Binding this site on HypB, a hydrogenase nickel incorporation protein from Bacillales, means competing with water. Its hydrophobic side chains are scattered among glutamines and charged groups, and a binder has to cover the former without stranding the latter with no hydrogen-bond partner.

The target sequence is: MSQRIYLQQQVLQGNQRWAQENRTRFQEHALLVVNVIGSPGAGKTTLLESMIPYMKRNVLVGVIEGDVATTIDSERMARCGIQTVQINTHGACHLDAKMIASASRHFSLSELDLLIIENVGNLVCPTDFDLGEEIRVVVLSTAEGSDKVQKYPAVFQQAHAVVLNKIDLLPYVSFDLDIFHKELFHLNKDIRLFPVSALKGKGVEEFSDWLMTTRGEVGWKG

The starting design is an 85-residue minibinder: QNFEELESLINKDGKTLIVYQSEDDKRLFRFEGYDKDGNFINSATVKVDGSDAVLTSLDIDDDGIFIFIPQAKDGTVSKIEVVVN

The predicted pose of the binder on its target:
């Protein structure tokens, strides 16, 4: 076969219209919405679990769990005492803004400060879908290697922060932190980088504090 | 879909194309375009005809159009031209 494809800037359409409606609704409820993206095994769920002690003291939290086929992650969040809604994507590698709109209706948004979306384990597909979130966070494991910024620049260019997880593995893995740091900030000068070990709780308070301060002067409801 | 990077190329206008292949479906390819300043423009995903495919060439013509040629294991050859605007 032979065909020609045009990659060009898009006008506001389908998903983007839902994303804008979500964004407006979340802002009306003074709700901070965070989209957490990362490959399988990056440690997204473990990171969320490790953050809860720092957030529950004064921040009302809900979680949307995107998953291909299971409920394991939503069950983990529920055991931490967090309101959780699961989206089963039925094999899709992404969430879209309509799915988020539907899932968010299961919360009383006026009673939340923070809504965390744990995206499907993928570094590529989520780059195509604005969900209406205010903050985009990429979770990357040191075990994945230091070349992901070069290979998947779109997801890092869109991100507000990178959480570099499993820093306790640095002595045992080929990860060049200096090259990673240089390439990341060359690509995205405003991005924040948070080295953590979610399993050991190292660095998690700093990331949690940063996230909670991004609302600026807007108070927490809890 | 677990997409892995196959190759990237920059044309004379400074536009970048990155090509990925799905590990889950070897007929499935993703293209990402970047402008001369390195900003993401858009993406597209294509499923080629035939069986599991490999990339035989990625090249650029005189007009700066990216020419992607996958070949399936059954011998099916496709030609995909990508324009990054």

All the structures and binding effects described here are computed, and none has been measured. Each mutant is built on the baseline, the best design so far, and compared with it.

## Mutant 1: Y20D, E32R

With Y20D in the binder's second strand and E32R in its third, the modelled interface deteriorates. One substitution trades an aromatic ring for a short acid, and the other reverses a charge. Neither this mutant nor the starting design can be placed reliably on the target, so contacts offer no explanation.

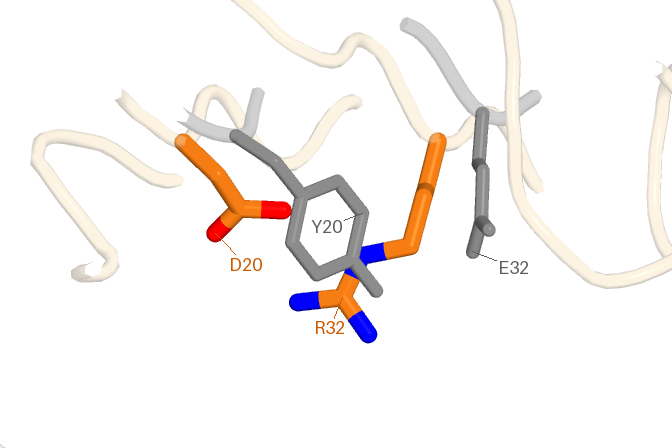
Y20D and E32R, with the old binder laid onto the new pose, old side chains gray and new ones orange; target residues, blue elsewhere, are too distant to draw. In every panel, a dashed line is a polar contact in that particular model; a bond that most other predictions lack is treated as absent in the text.

## Mutant 2: E4W, N85F

E4W in strand 1 and N85F at the binder's C-terminus together make the modelled interface deteriorate. Both replace polar side chains with large aromatics, but the added hydrophobic surface yields no convincing binding mode.

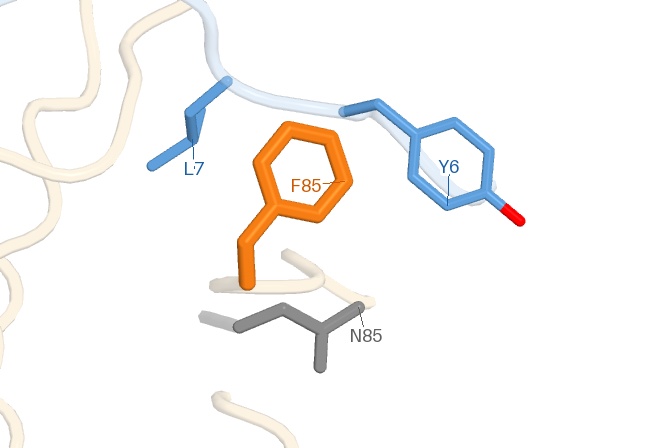
N85F near target Tyr6 and Leu7, with the old binder laid onto the new pose.

## Mutant 3: V84I

V84I, in strand 7, leaves the modelled interface about level with the baseline. Isoleucine adds one carbon while keeping valine's strand-friendly branching, and it rests against target Leu7. That contact brings no clear advantage, so binder Val84 stays.

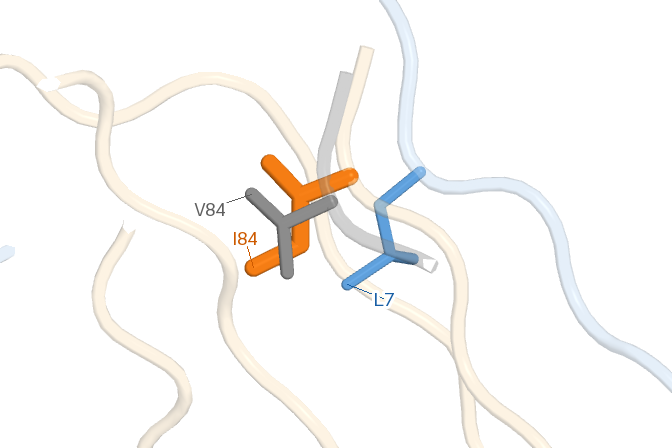
V84I beside target Leu7.

## Mutant 4: L17W, S78Y

When L17W in strand 2 joins S78Y in strand 7, the modelled interface deteriorates. Both add considerable bulk, which may be hard to accommodate, but the docking remains uncertain and neither substitution can be singled out.

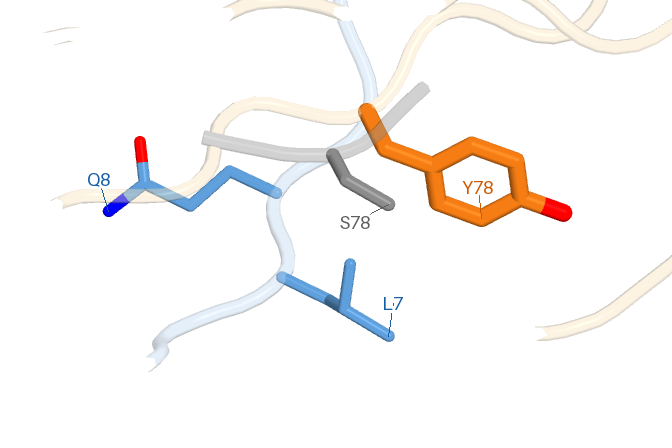
S78Y near target Leu7 and Gln8, with the old binder laid onto the new pose.

## Mutant 5: F31H

F31H changes strand 3, and the modelled interface deteriorates. Histidine is smaller and more polar than phenylalanine, so a loss of hydrophobic packing is plausible, although there are no dependable contacts to compare.

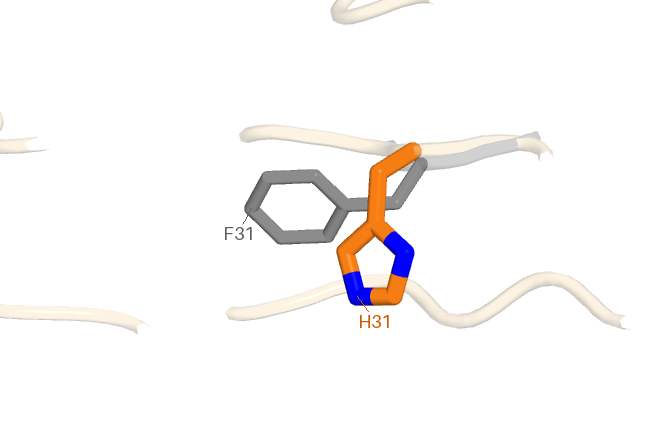
F31H, with the old binder laid onto the new pose and no target residue near enough to draw.

## Mutant 6: I80M

After I80M in strand 7, the modelled interface deteriorates. The binder still lacks a well-defined position on the target. Methionine is hydrophobic too, but flexible and unbranched, so it may support the strand less well than isoleucine.

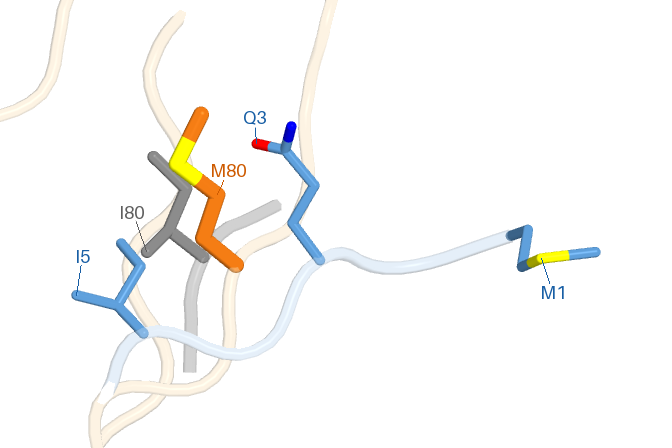
I80M with target Met1, Gln3 and Ile5.

## Mutant 7: S43E, I69T, S78T

This mutant combines S43E, I69T and S78T, in strands 4, 6 and 7, and the modelled interface deteriorates. The set adds a charge, shrinks a hydrophobic side chain and adds a methyl group to a serine. These effects cannot be separated, and no trustworthy pose emerges.

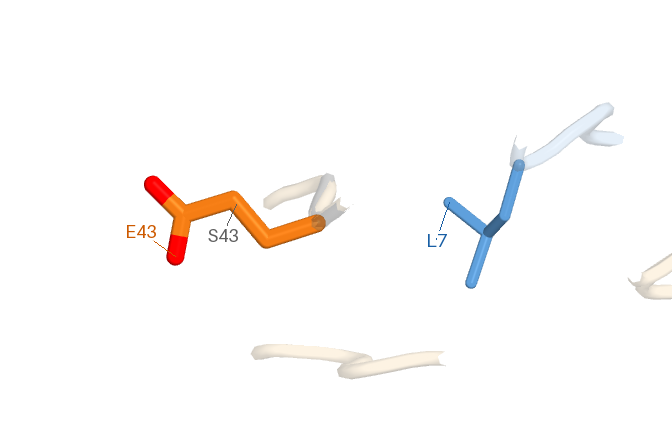
S43E near target Leu7, with the old binder laid onto the new pose.

## Mutant 8: E5S

E5S, in strand 1, causes the modelled interface to deteriorate. Serine gives up both the reach and the charge of glutamate. With the binder's placement unresolved before and after, the cause is unclear, and the starting design remains the baseline.

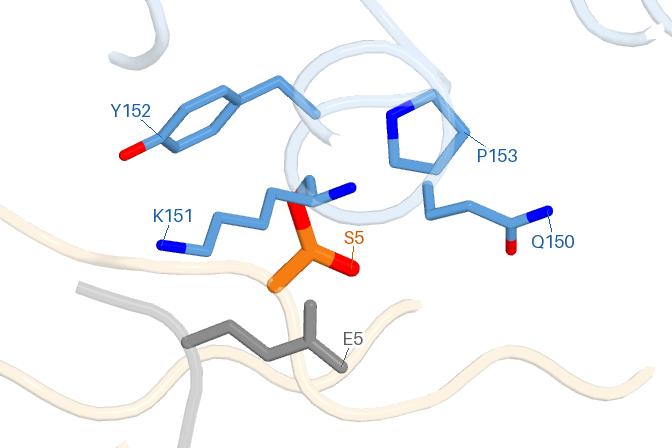
E5S with target Gln150, Lys151, Tyr152 and Pro153.

## Mutant 9: K79E

K79E reverses a charge in strand 7, and the modelled interface improves. There is now a credible pose, in which binder Glu79 packs against target Ser2 and forms backbone-to-backbone hydrogen bonds with target Met1 and Gln3. This is the pattern of two strands pairing edge to edge.

Lysine has the same backbone groups, so the side chain's influence on those bonds must be indirect. One possibility is that an acid is more welcome than a base near the positively charged N-terminus of the target chain, though no salt bridge appears there. K79E is carried forward.

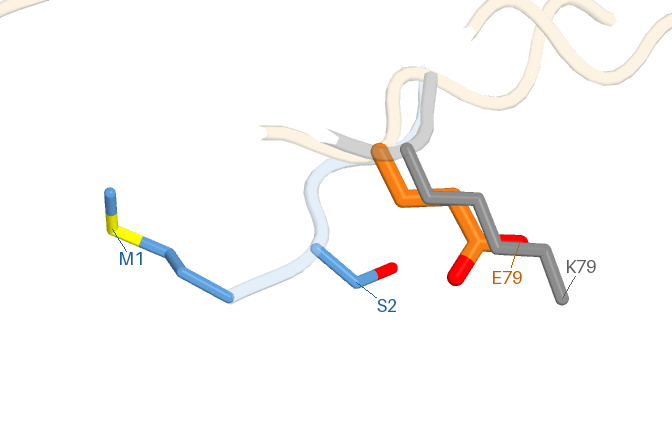
K79E beside target Met1 and Ser2.

## Mutant 10: E79Y

With E79Y at that same position, the modelled interface deteriorates. The pose becomes uncertain again, along with the pairing to target Met1 and Gln3. Tyrosine generally suits strands, so strand preference alone is an unlikely explanation. A benefit from negative charge would fit all three residues tried here, and binder Glu79 stays.

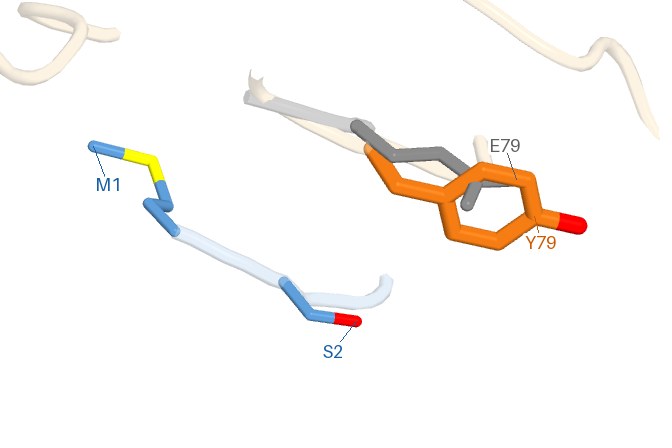
E79Y beside target Met1 and Ser2.

## Mutant 11: F40L, S43D, V84Y

F40L in a loop, S43D in strand 4 and V84Y in strand 7 arrive together, and the modelled interface deteriorates sharply. In the baseline, binder Phe40 lies against target Ala154 and uses its backbone to hydrogen-bond to target Gln157. Binder Ser43 hydrogen-bonds to target Asp128, while binder Val84 grazes target Leu7.

The mutant has no reliable pose. Leucine removes a flat packing surface, aspartate puts an acid near another acid, and tyrosine adds bulk. Any of these could contribute, and none is kept.

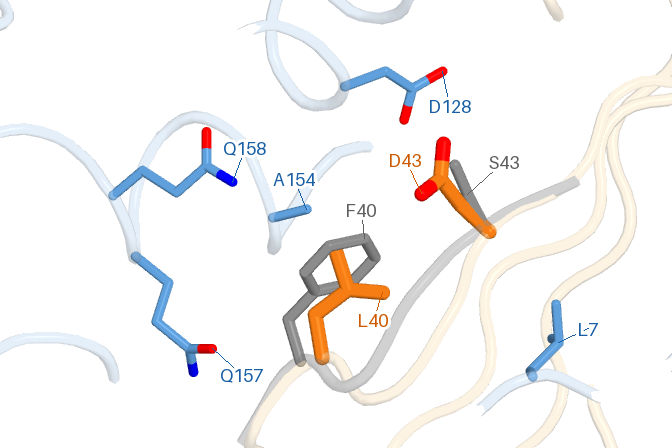
F40L and S43D with target Leu7, Asp128, Ala154, Gln157 and Gln158, the mutant laid onto the earlier design's pose.

## Mutant 12: F40W, L55M

Pairing F40W in the loop with L55M in strand 5 improves the modelled interface. Binder Trp40 retains both the packing against target Ala154 and the backbone hydrogen bond to target Gln157. Binder position 55 has no persistent target contact with either side chain, and the bond from binder Ser43 to target Asp128 is lost.

A broader ring may cover the small alanine and its surrounding helix more fully, but the contacts show no new partner, and an internal effect of L55M remains possible. Both substitutions enter the baseline.

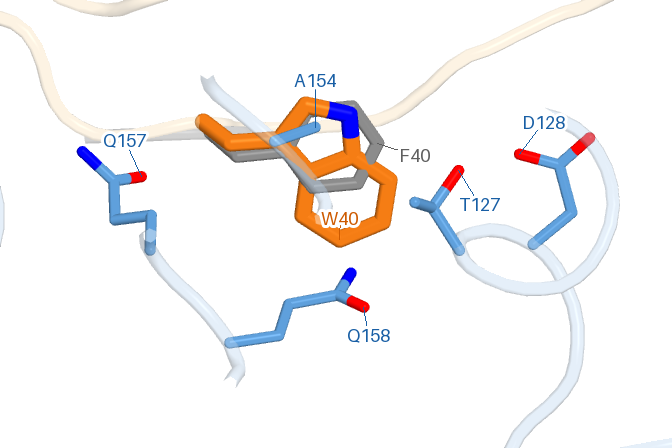
F40W with target Thr127, Asp128, Ala154, Gln157 and Gln158.

## Mutant 13: N2Q

N2Q, in the binder's N-terminal loop, improves the modelled interface. Whereas Asn2 makes no lasting contact, Gln2 brushes target Pro40, Gly121 and Asn122. The extra methylene probably lets the same amide reach these target loops, though such light contacts are only a partial explanation. The substitution is retained.

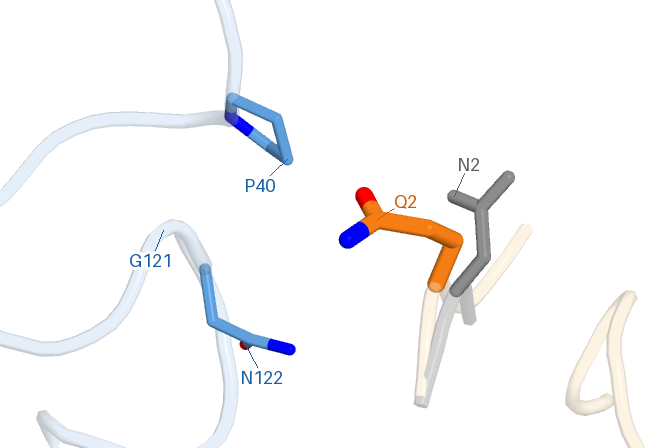
N2Q with target Pro40, Gly121 and Asn122.

## Mutant 14: E5R, I69T, P70A

With E5R in strand 1, plus I69T and P70A in strand 6, the modelled interface improves. Binder Glu5 only skims target Gln150 and Lys151, but Arg5 hydrogen-bonds to the backbone of the first and packs along the second. Arginine can donate a hydrogen bond to a carbonyl, which glutamate cannot, and its long chain offers packing surface.

Binder positions 69 and 70 make no consistent target contact before or after. Elsewhere, target Met1 gains packing from binder Asp49 and a backbone-to-backbone bond with binder Val77. E5R is the most direct candidate for the gain, but it is not tested alone, and all three substitutions go forward.

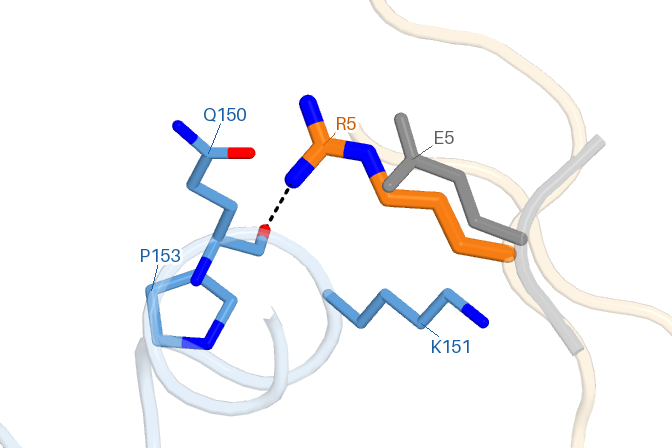
E5R with target Gln150, Lys151 and Pro153.

## Mutant 15: S78T

S78T, now alone in strand 7, leaves the modelled interface essentially unchanged. Serine and threonine both make only glancing contact with target Met1, so the added methyl seems to find little to do. The baseline keeps Ser78.

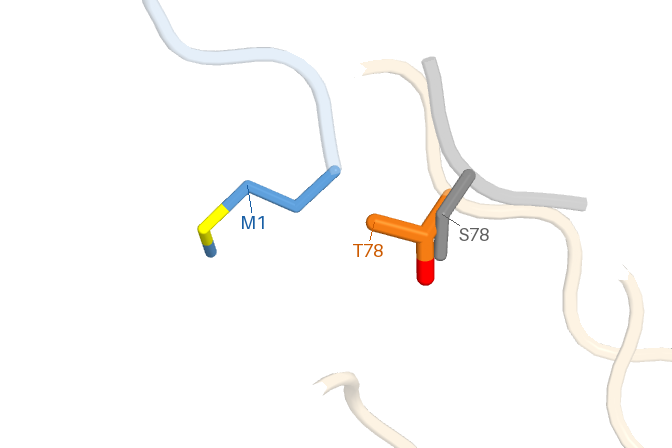
S78T beside target Met1.

## Mutant 16: I18Y, W40L

Under I18Y in strand 2 and W40L in the loop, the modelled interface deteriorates severely. In the baseline, binder Ile18 and Trp40 cover neighbouring helix residues, target Pro153 and Ala154, whereas the mutant cannot be docked with confidence. Tyrosine may crowd the proline, and leucine may cover the alanine poorly. Both mutants with leucine at binder position 40 fare far worse, which is suggestive, but each carries other substitutions. Neither change is kept.

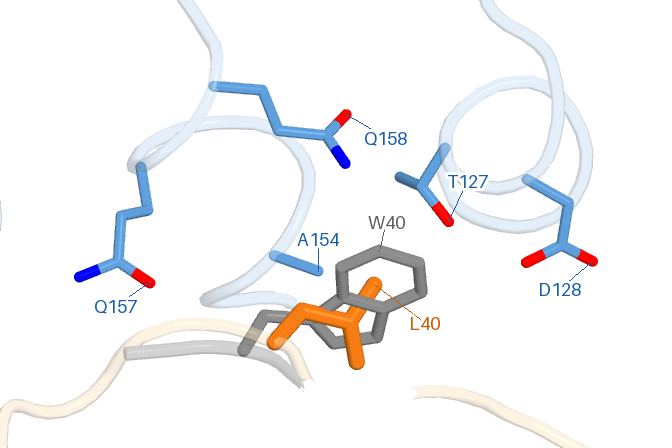
W40L with target Thr127, Asp128, Ala154, Gln157 and Gln158.

## The resulting design

The best design overall is mutant 14, which carries N2Q, E5R, F40W, L55M, I69T, P70A and K79E. Its modelled interface is greatly improved over the start, and its pose is predicted with confidence.

Its sequence is: QQFERLESLINKDGKTLIVYQSEDDKRLFRFEGYDKDGNWINSATVKVDGSDAVMTSLDIDDDGIFIFTAQAKDGTVSEIEVVVN

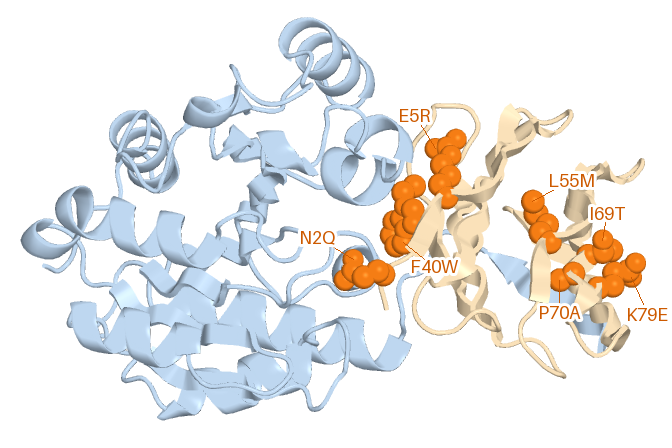
The whole final complex, with the target pale blue, the binder pale orange and side chains that differ from the start as orange spheres.

## What this target wants from a binder

The predictions favor a binder strand that pairs with the target's N-terminal strand. Binder Val77, Glu79, Glu81, Val83 and Asn85 form a ladder of backbone hydrogen bonds along target Met1, Gln3, Ile5 and Leu7. Glutamate is the best residue tried at binder position 79, and binder Glu81 adds a salt bridge to target Arg4. Hydrophobic side chains back up the pairing, with binder Phe31, Val46 and Ile80 against target Ile5, and binder Val82 against target Leu7.

On the neighbouring helices and loops, the models favor a large aromatic at binder position 40 over target Ala154, and aliphatic binder Ile18 against target Pro153. They also point to a long hydrogen-bond donor at binder position 5 and to glutamine at position 2. Binder Phe3 and Tyr20 pack against target Val124 and Tyr152 respectively, and binder Arg30 forms a salt bridge with target Asp128, though none of these is probed alone.

The predictions argue against lysine or tyrosine at binder position 79, histidine at 31, methionine at 80 and serine at 5, although the last three are tried only before a clear pose exists. Leucine at 40, tyrosine at 18 and an acid at 43 also look unfavorable, but that evidence comes only from combined substitutions.